Biochemist: The target is ABC-three component system middle component 6 from an unclassified Microbacterium, possibly just one domain of it.

Target sequence: MILPDKYTPASDSLLGQGAQMLADRPTDESTVSETWVRFSARYPDAPFDRFLEAMSLLFMLGAVRFELGTLRWSTHEA

Starting minibinder, 84 residues: SPSLEEQLERAIRRYYRTKRALRRAGRPVTKESLREPFRETDRLARALIREAAAEDGVEEEDEEESEEEFERQLDEVADAVFGQ

Computed backbone of the complex, before any changes:
């Protein structure tokens, strides 16, 4: 059996990259610079615009918020 | 004038408020039905991250931001949020 869609594995998808950023997040907060360094290390071929897309996704999902120059990461599992 | 942080917070609240209103009206929650608040939130989030990165000395290399390119990137984020 042949699956047709294998051009966007999870590691290359925006959703997969956003999920990995959450898995890699520090306990509560990080700077944008620290977050970019971690993202770039995991995805060395990803341009800064890809990082912006991933961050936008996380804001839309409520996974992160911005507070006085730093990112606050949500762990809301109630 | 309000900071980008304040603007983004308001945009996120509007986005979720619009989503709730759609559900209460029995209307589908899609990238089309939420297009305007989603678009505004995405633009503000990008602007805020760019501003914060510049403060940290991270320099943006790519910056050819045509309307077509913005729409393409917006659609990719929407697909991740809403599924395709």
């Amino acid at each position: 059996m042949i699956l047709p869609d294998k051009y966007t594995p999870a590691s290359d998808s925006l959703l997969g990259q956003g999920a990995q950023m959450l898995a890699d997040r520090p306990t509560d907060e990080s700077t944008v610079s620290e977050t970019w360094v971690r993202f770039s290390a995991r995805y060395p071929d990803a341009p800064f615009d890809r990082f912006l897309e991933a961050m936008s996704l996380l804001f839309m999902l409520g996974a992160v918020r911005f507070e006085l120059g730093t990112l606050r990461w949500s762990t809301h599992e109630a | 004038s309000p900071s980008l942080e304040e603007q983004l917070e308001r945009a996120i609240r509007r986005y979720y408020r619009t989503k709730r209103a759609l559900r209460r009206a029995g209307r589908p929650v899609t990238k089309e039905s939420l297009r305007e608040p989603f678009r505004e939130t995405d633009r503000l989030a990008r602007a805020l991250i760019r501003e914060a990165a510049a403060e940290d000395g991270v320099e943006e290399e790519d910056e050819e931001e045509s309307e077509e390119e913005f729409e393409r990137q917006l659609d990719e984020v929407a697909d991740a949020v809403f599924g395709q």

How does the binder sit?

Structural biologist: All structures and binding effects here are computed, not measured. The binder's second helix lies across the target, with Ile49 against target Val32, Phe51, Leu52, Met55 and Phe59. Its first helix reaches target Phe59 and Phe66, its third meets target Leu14 and Leu57, and a loop passes target Trp36 and Phe48.

Biochemist: Take that as the baseline. Swap binder aspartate 42 to threonine and valine 77 to asparagine: is predicted binding stronger or weaker?

Structural biologist: Weaker. Asn77 takes over position 42's hydrogen bond to target Ser56 but loses contact with target Leu14 and Glu53. A polar amide may suit this partly greasy spot poorly, though either swap could be responsible.

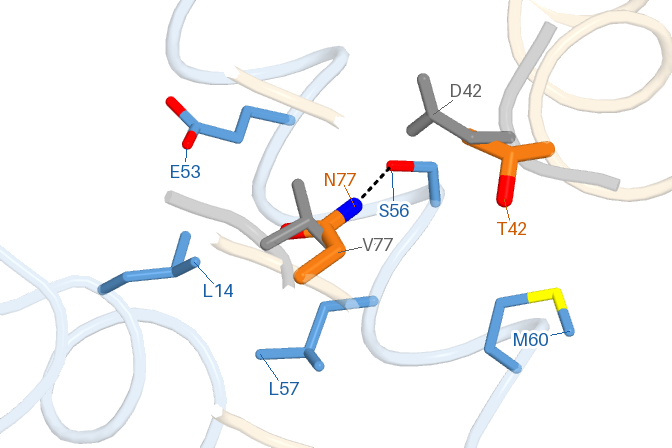
Valine 77 to asparagine and aspartate 42 to threonine near target Leu14, Ser56 and Leu57, with old side chains gray, new ones orange and target residues blue. These views use one predicted model apiece and draw its polar contacts as dashes; some don't hold up in repeat predictions, and the text doesn't count them.

Biochemist: Would isoleucine 49 to leucine with valine 77 to leucine bind better or worse?

Structural biologist: Worse, by prediction. Leu49 keeps isoleucine's partners except target Phe51, while Leu77 trades target Glu53 for Ser56 and Met60. Both stay hydrophobic, and the contacts offer no clear explanation.

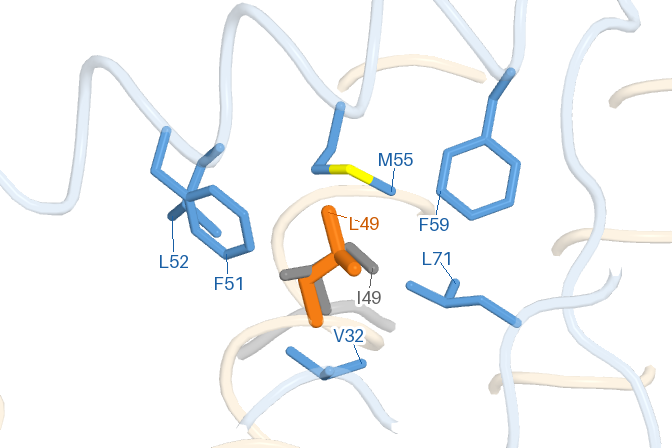
Isoleucine 49 to leucine among target Val32, Phe51, Leu52, Met55 and Phe59.

Biochemist: Is the variant with arginine 46 to asparagine, alanine 52 to valine, alanine 53 to methionine and valine 77 to arginine worse at binding?

Structural biologist: Yes, predicted far worse, with no reliable placement. The alanines sit against target Val32, Phe66 and Phe48, where larger groups may not fit, and Arg77 would bring charge beside target leucines.

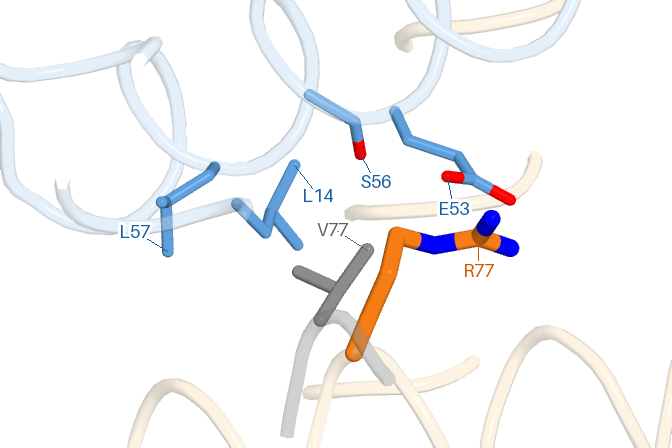
Valine 77 to arginine near target Leu14, Glu53 and Leu57.

Biochemist: Is glutamate 5 to arginine with valine 58 to aspartate deleterious?

Structural biologist: Yes, severely in the prediction, which settles on no clear arrangement. In the baseline, Glu5 hydrogen-bonds to the target's Leu68 backbone and Val58 rests on target Ser33 and Trp36. Reversing one charge and adding another could disturb both sites.

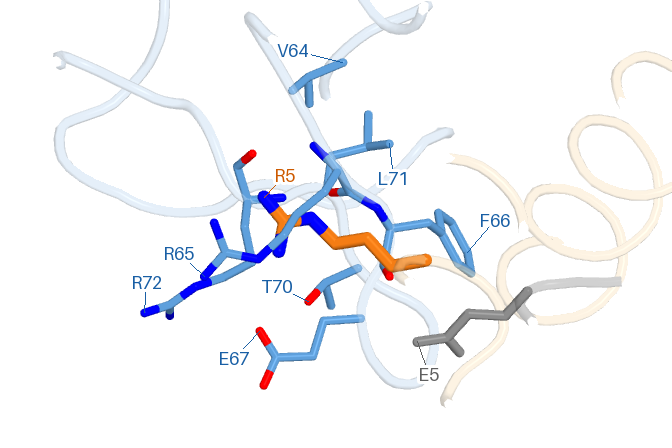
Glutamate 5 to arginine near target Phe66 and Glu67, overlaid on the earlier design's pose.

Biochemist: Alanine 53 to glycine and valine 58 to alanine: stronger or weaker?

Structural biologist: Much weaker, as modelled, and the docking is uncertain. Both trim carbon that touches target aromatics, Phe48 and Trp36 respectively, and glycine may loosen the helix.

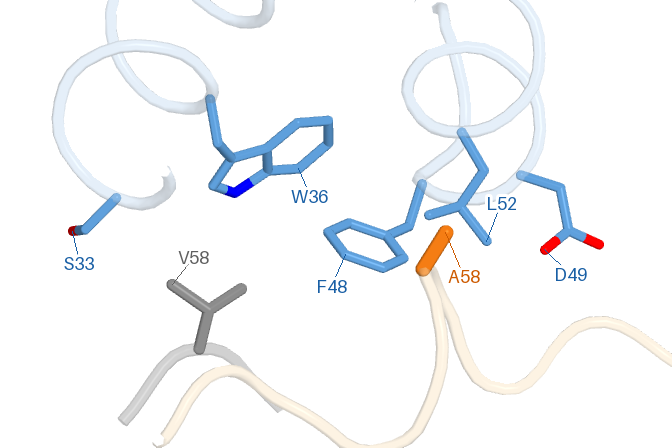
Valine 58 to alanine near target Ser33 and Trp36, overlaid on the earlier design's pose.

Biochemist: Would phenylalanine 38 to glutamate, aspartate 42 to leucine, isoleucine 49 to valine and aspartate 62 to alanine bind better or worse?

Structural biologist: Far worse, computationally, without a dependable structure. Glu38 would put charge against target Met60, and Val49 would fill less of the central hydrophobic patch, but no swap is isolated.

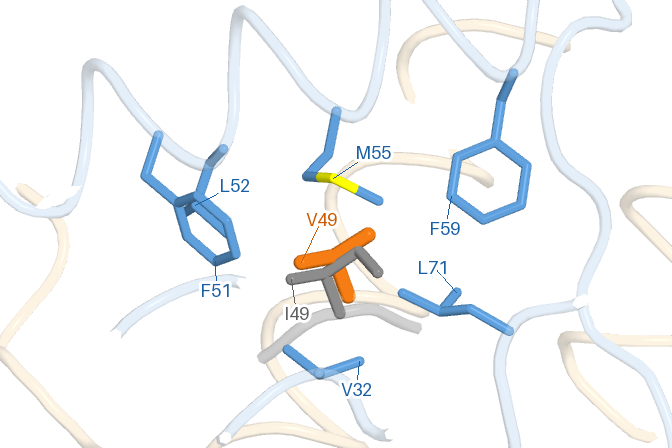
Isoleucine 49 to valine among target Val32, Leu52, Met55 and Phe59.

Biochemist: Is aspartate 56 to glutamate with glutamate 65 to alanine worse?

Structural biologist: No, it's predicted to be better and becomes the baseline. Aspartate reaches only target Ser33, whereas the longer Glu56 touches Val32 too and hydrogen-bonds to both backbones. Ala65 removes a negative charge near target Asp49. Either could help.

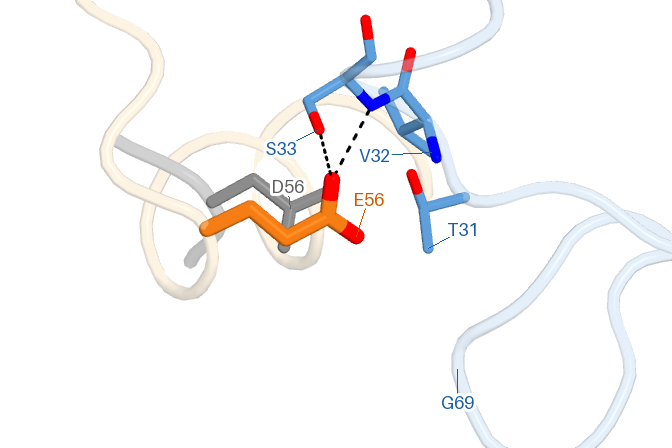
Aspartate 56 to glutamate beside target Val32 and Ser33.

Biochemist: Are glutamate 5 to arginine, aspartate 42 to methionine, alanine 45 to leucine and glutamate 56 to aspartate deleterious together?

Structural biologist: Yes, the predicted loss is large. Positions 5 and 56 lose their hydrogen bonds to the target backbone. Met42 and Leu45 touch target Ser56, which apparently doesn't compensate.

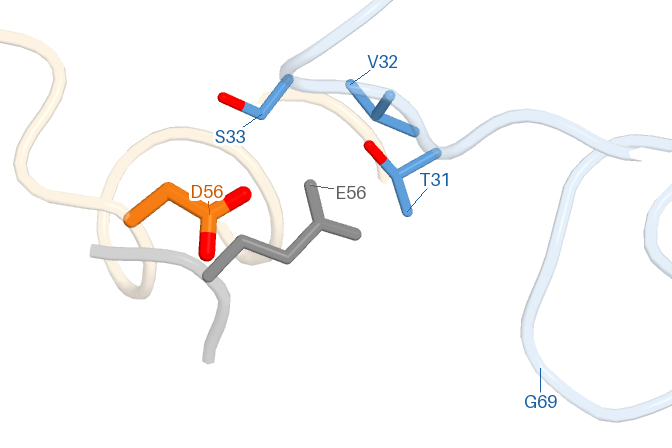
Glutamate 56 to aspartate beside target Val32 and Ser33.

Biochemist: Phenylalanine 38 to methionine alone: stronger or weaker?

Structural biologist: Stronger in the model, so we keep it. Both side chains lie against target Met60, but now binder Ala45 regains target Ser56, and binder Val77 picks up target Glu53 and Met60. Flexible methionine may let its neighbours settle closer than a rigid ring does.

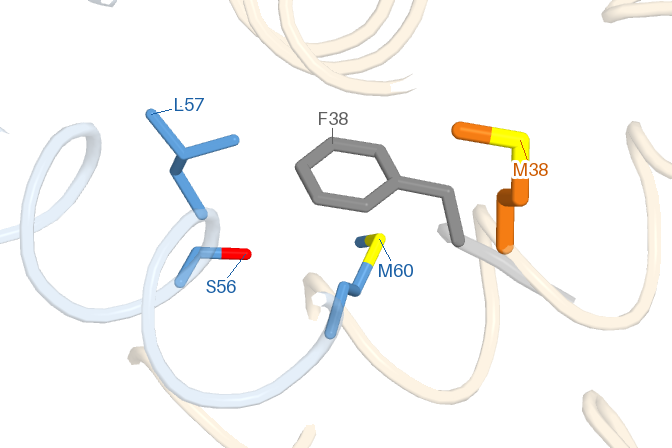
Phenylalanine 38 to methionine beside target Met60.

Biochemist: Would valine 77 to leucine alone bind better or worse?

Structural biologist: Neither; the prediction is about the same, and valine stays. Leucine keeps target Leu57 but loses Leu14, Glu53 and Met60, so a shorter contact list need not signal a poorer design.

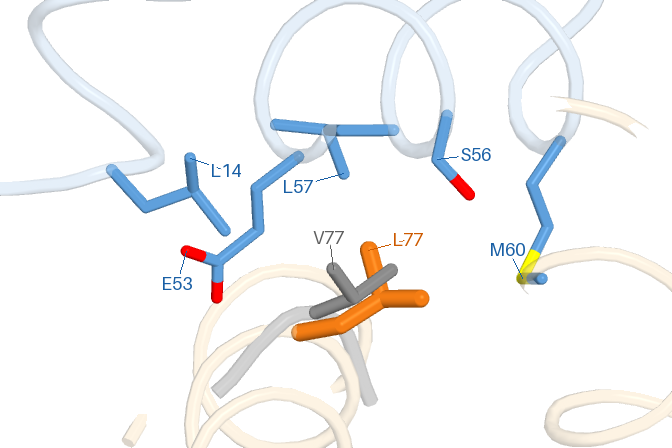
Valine 77 to leucine near target Leu14, Leu57 and Met60.

Biochemist: Is glutamate 60 to proline with arginine 72 to glutamate worse?

Structural biologist: Yes, far worse by prediction, with no trustworthy fit. Glu60 lies against target Phe48, and proline could distort that loop. Arg72 has no stable target contact, so any effect there may be indirect.

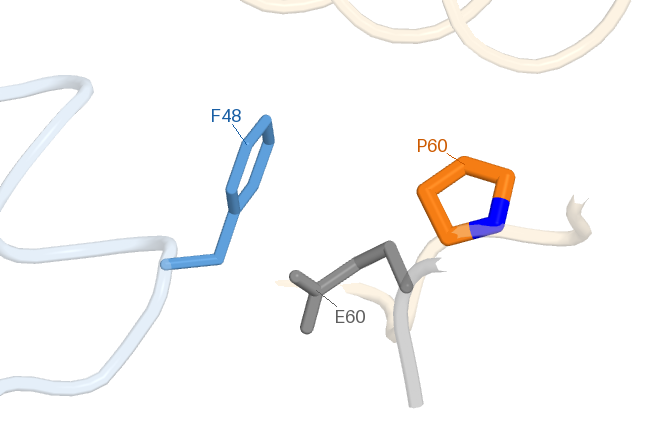
Glutamate 60 to proline beside target Phe48, overlaid on the earlier design's pose.

Biochemist: Is alanine 45 to glycine with glutamate 56 to aspartate deleterious?

Structural biologist: Yes, it's predicted to be. Without alanine's methyl, position 45 leaves target Ser56 and only grazes Phe59. Asp56 holds target Ser33 but falls short of Val32.

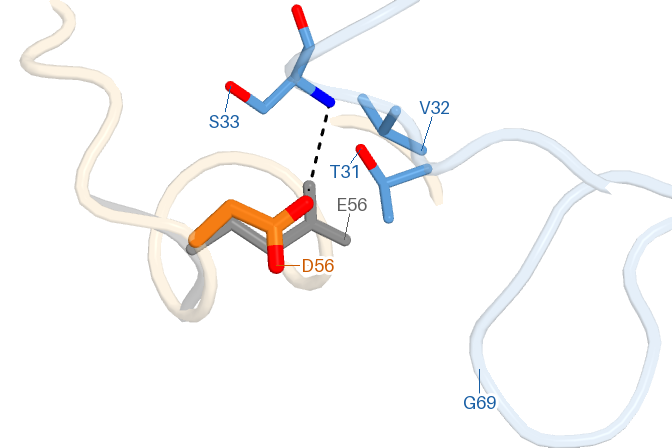
Glutamate 56 to aspartate near target Thr31, Val32 and Ser33.

Biochemist: Tyrosine 16 to arginine, aspartate 42 to leucine, arginine 46 to lysine and isoleucine 49 to leucine: stronger or weaker?

Structural biologist: Predicted stronger, and all four carry forward. Lys46 still touches target Leu52 and adds a salt bridge to target Asp49, a plausible source of the gain. Leu49 stays in the hydrophobic patch, minus target Phe51. Positions 16 and 42 give up hydrogen bonds to target Met60 and Ser56, so those seem dispensable here. Leu42 and Leu49 also appear in poorer variants, so context matters.

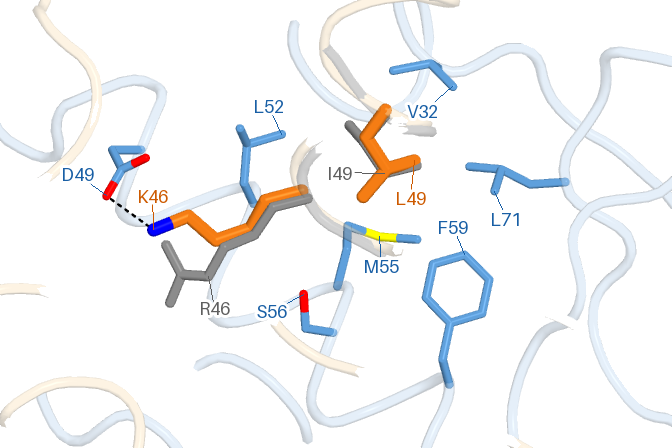
Isoleucine 49 to leucine and arginine 46 to lysine near target Asp49, Leu52 and Phe59.

Biochemist: Would glutamate 5 to tyrosine, glutamate 56 to phenylalanine, glutamate 60 to arginine and glutamate 76 to isoleucine bind better or worse?

Structural biologist: Far worse, as computed, and its position is unresolved. Gone are the carboxylates at 5 and 56, which bond to the target backbone, and at 76, which pairs with target Arg50.

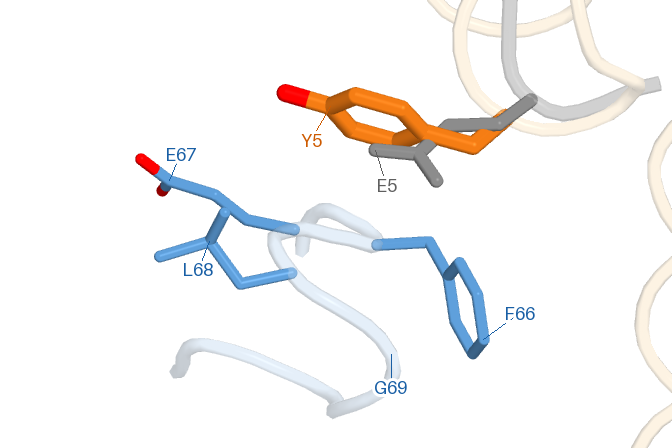
Glutamate 5 to tyrosine near target Phe66, Glu67 and Leu68.

Biochemist: Is glutamine 73 to methionine, glutamate 76 to proline, valine 77 to leucine and alanine 80 to valine worse?

Structural biologist: Yes, much worse in the model. New contacts form with target Ile2 and Leu3, but position 73 loses its hydrogen bond to target Asp49, and 76 its salt bridge to target Arg50. Proline probably strains the third helix too.

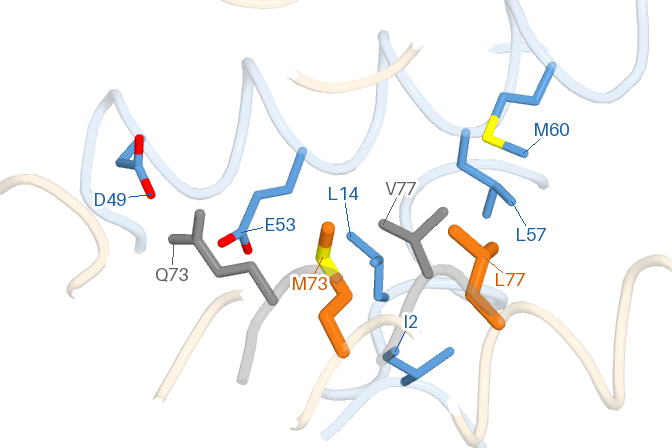
Glutamine 73 to methionine and valine 77 to leucine near target Ile2, Leu14, Glu53 and Leu57.

Biochemist: Is threonine 41 to aspartate deleterious?

Structural biologist: Yes, this single swap brings a large predicted loss. Both residues touch target Met60, so chemistry is the likely cause: a carboxylate against methionine sheds water without gaining a charged partner.

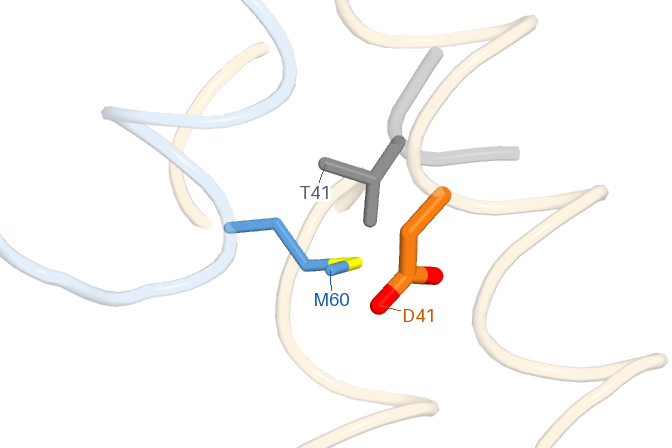
Threonine 41 to aspartate beside target Met60.

Biochemist: Glutamate 60 to alanine and glutamate 76 to aspartate: stronger or weaker?

Structural biologist: Neither; they're predicted about equal, and the baseline stands. Ala60 still touches target Phe48. Asp76 loses target Leu14 and the Arg50 salt bridge, suggesting that pairing isn't essential.

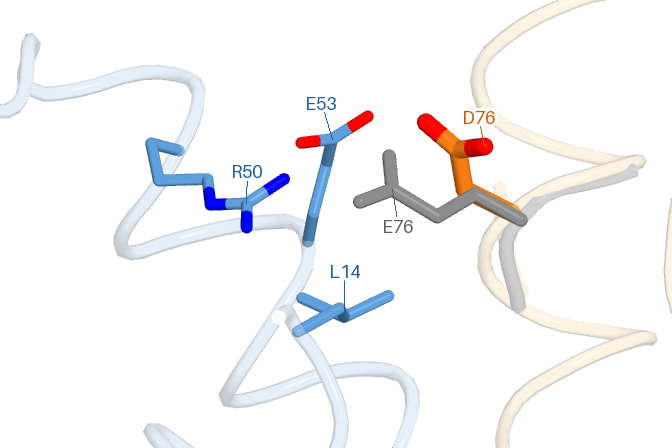
Glutamate 76 to aspartate near target Leu14, Arg50 and Glu53.

Biochemist: Would glutamate 5 to aspartate, leucine 8 to isoleucine, alanine 45 to serine and glutamate 56 to isoleucine bind better or worse?

Structural biologist: Far worse, by prediction. Asp5 no longer reaches the target's Leu68 backbone, Ile8 leaves target Phe59, and Ile56 has no side-chain group to bond with the target backbone. Ser45's new hydrogen bond to target Ser56 seems insufficient.

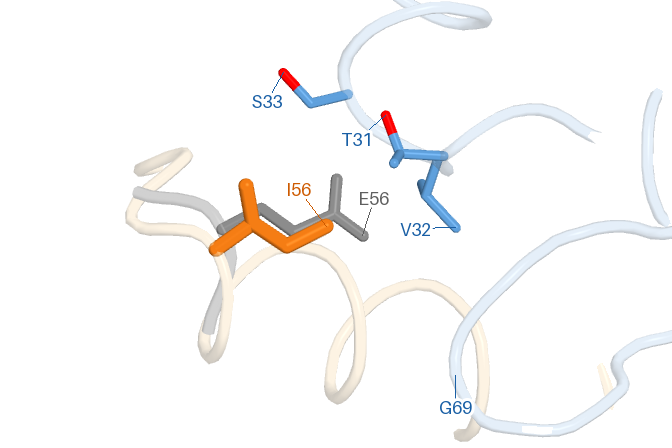
Glutamate 56 to isoleucine beside target Val32 and Ser33.

Biochemist: Is valine 81 to leucine worse?

Structural biologist: No, they're comparable in the model, so valine stays. Leucine adds target Leu57 and Leu61 to valine's Met60 contact, without evident benefit.

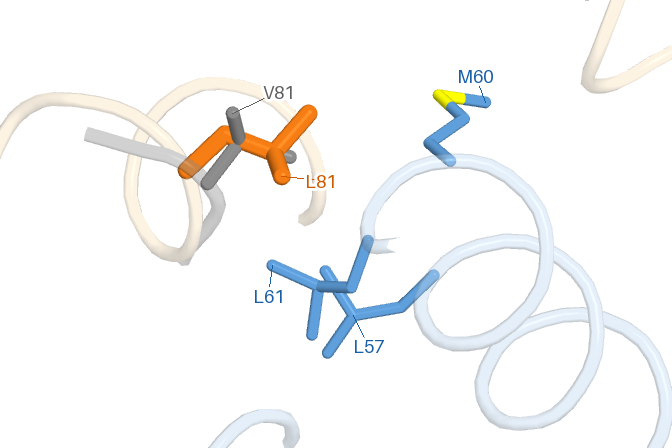
Valine 81 to leucine near target Leu57, Met60 and Leu61.

Biochemist: Which design is best overall?

Structural biologist: The one carrying Arg16, Met38, Leu42, Lys46, Leu49, Glu56 and Ala65. Its predicted binding is far better than the start's, with a confidently modelled interface.

Final sequence: SPSLEEQLERAIRRYRRTKRALRRAGRPVTKESLREPMRETLRLAKALLREAAAEEGVEEEDEEASEEEFERQLDEVADAVFGQ

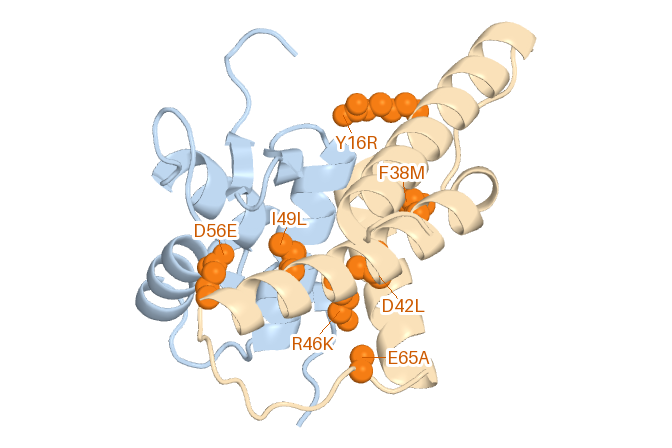
The final complex, with the target pale blue, the binder pale orange and side chains differing from the start as orange spheres.

Biochemist: What does this target want from a binder?

Structural biologist: The predictions favor a hydrophobic centre, with binder Leu49 against target Val32, Leu52, Met55 and Phe59, flanked by Leu8 and small alanines at 45, 52 and 53. Against target Met60, they prefer methionine to phenylalanine at 38, and uncharged threonine to aspartate at 41. At the edges, they favor glutamates at 5 and 56, long enough to reach the target backbone, and positive charge from binder Lys46 and Arg50 near target Asp49. Binder positions 77 and 81 can take valine or leucine.

They argue against charge beside hydrophobic target residues, shortening those two glutamates, and glycine or proline at the interface. Only the preferences at 38, 41, 77 and 81 rest on single swaps; the others are inferred from contacts and combinations.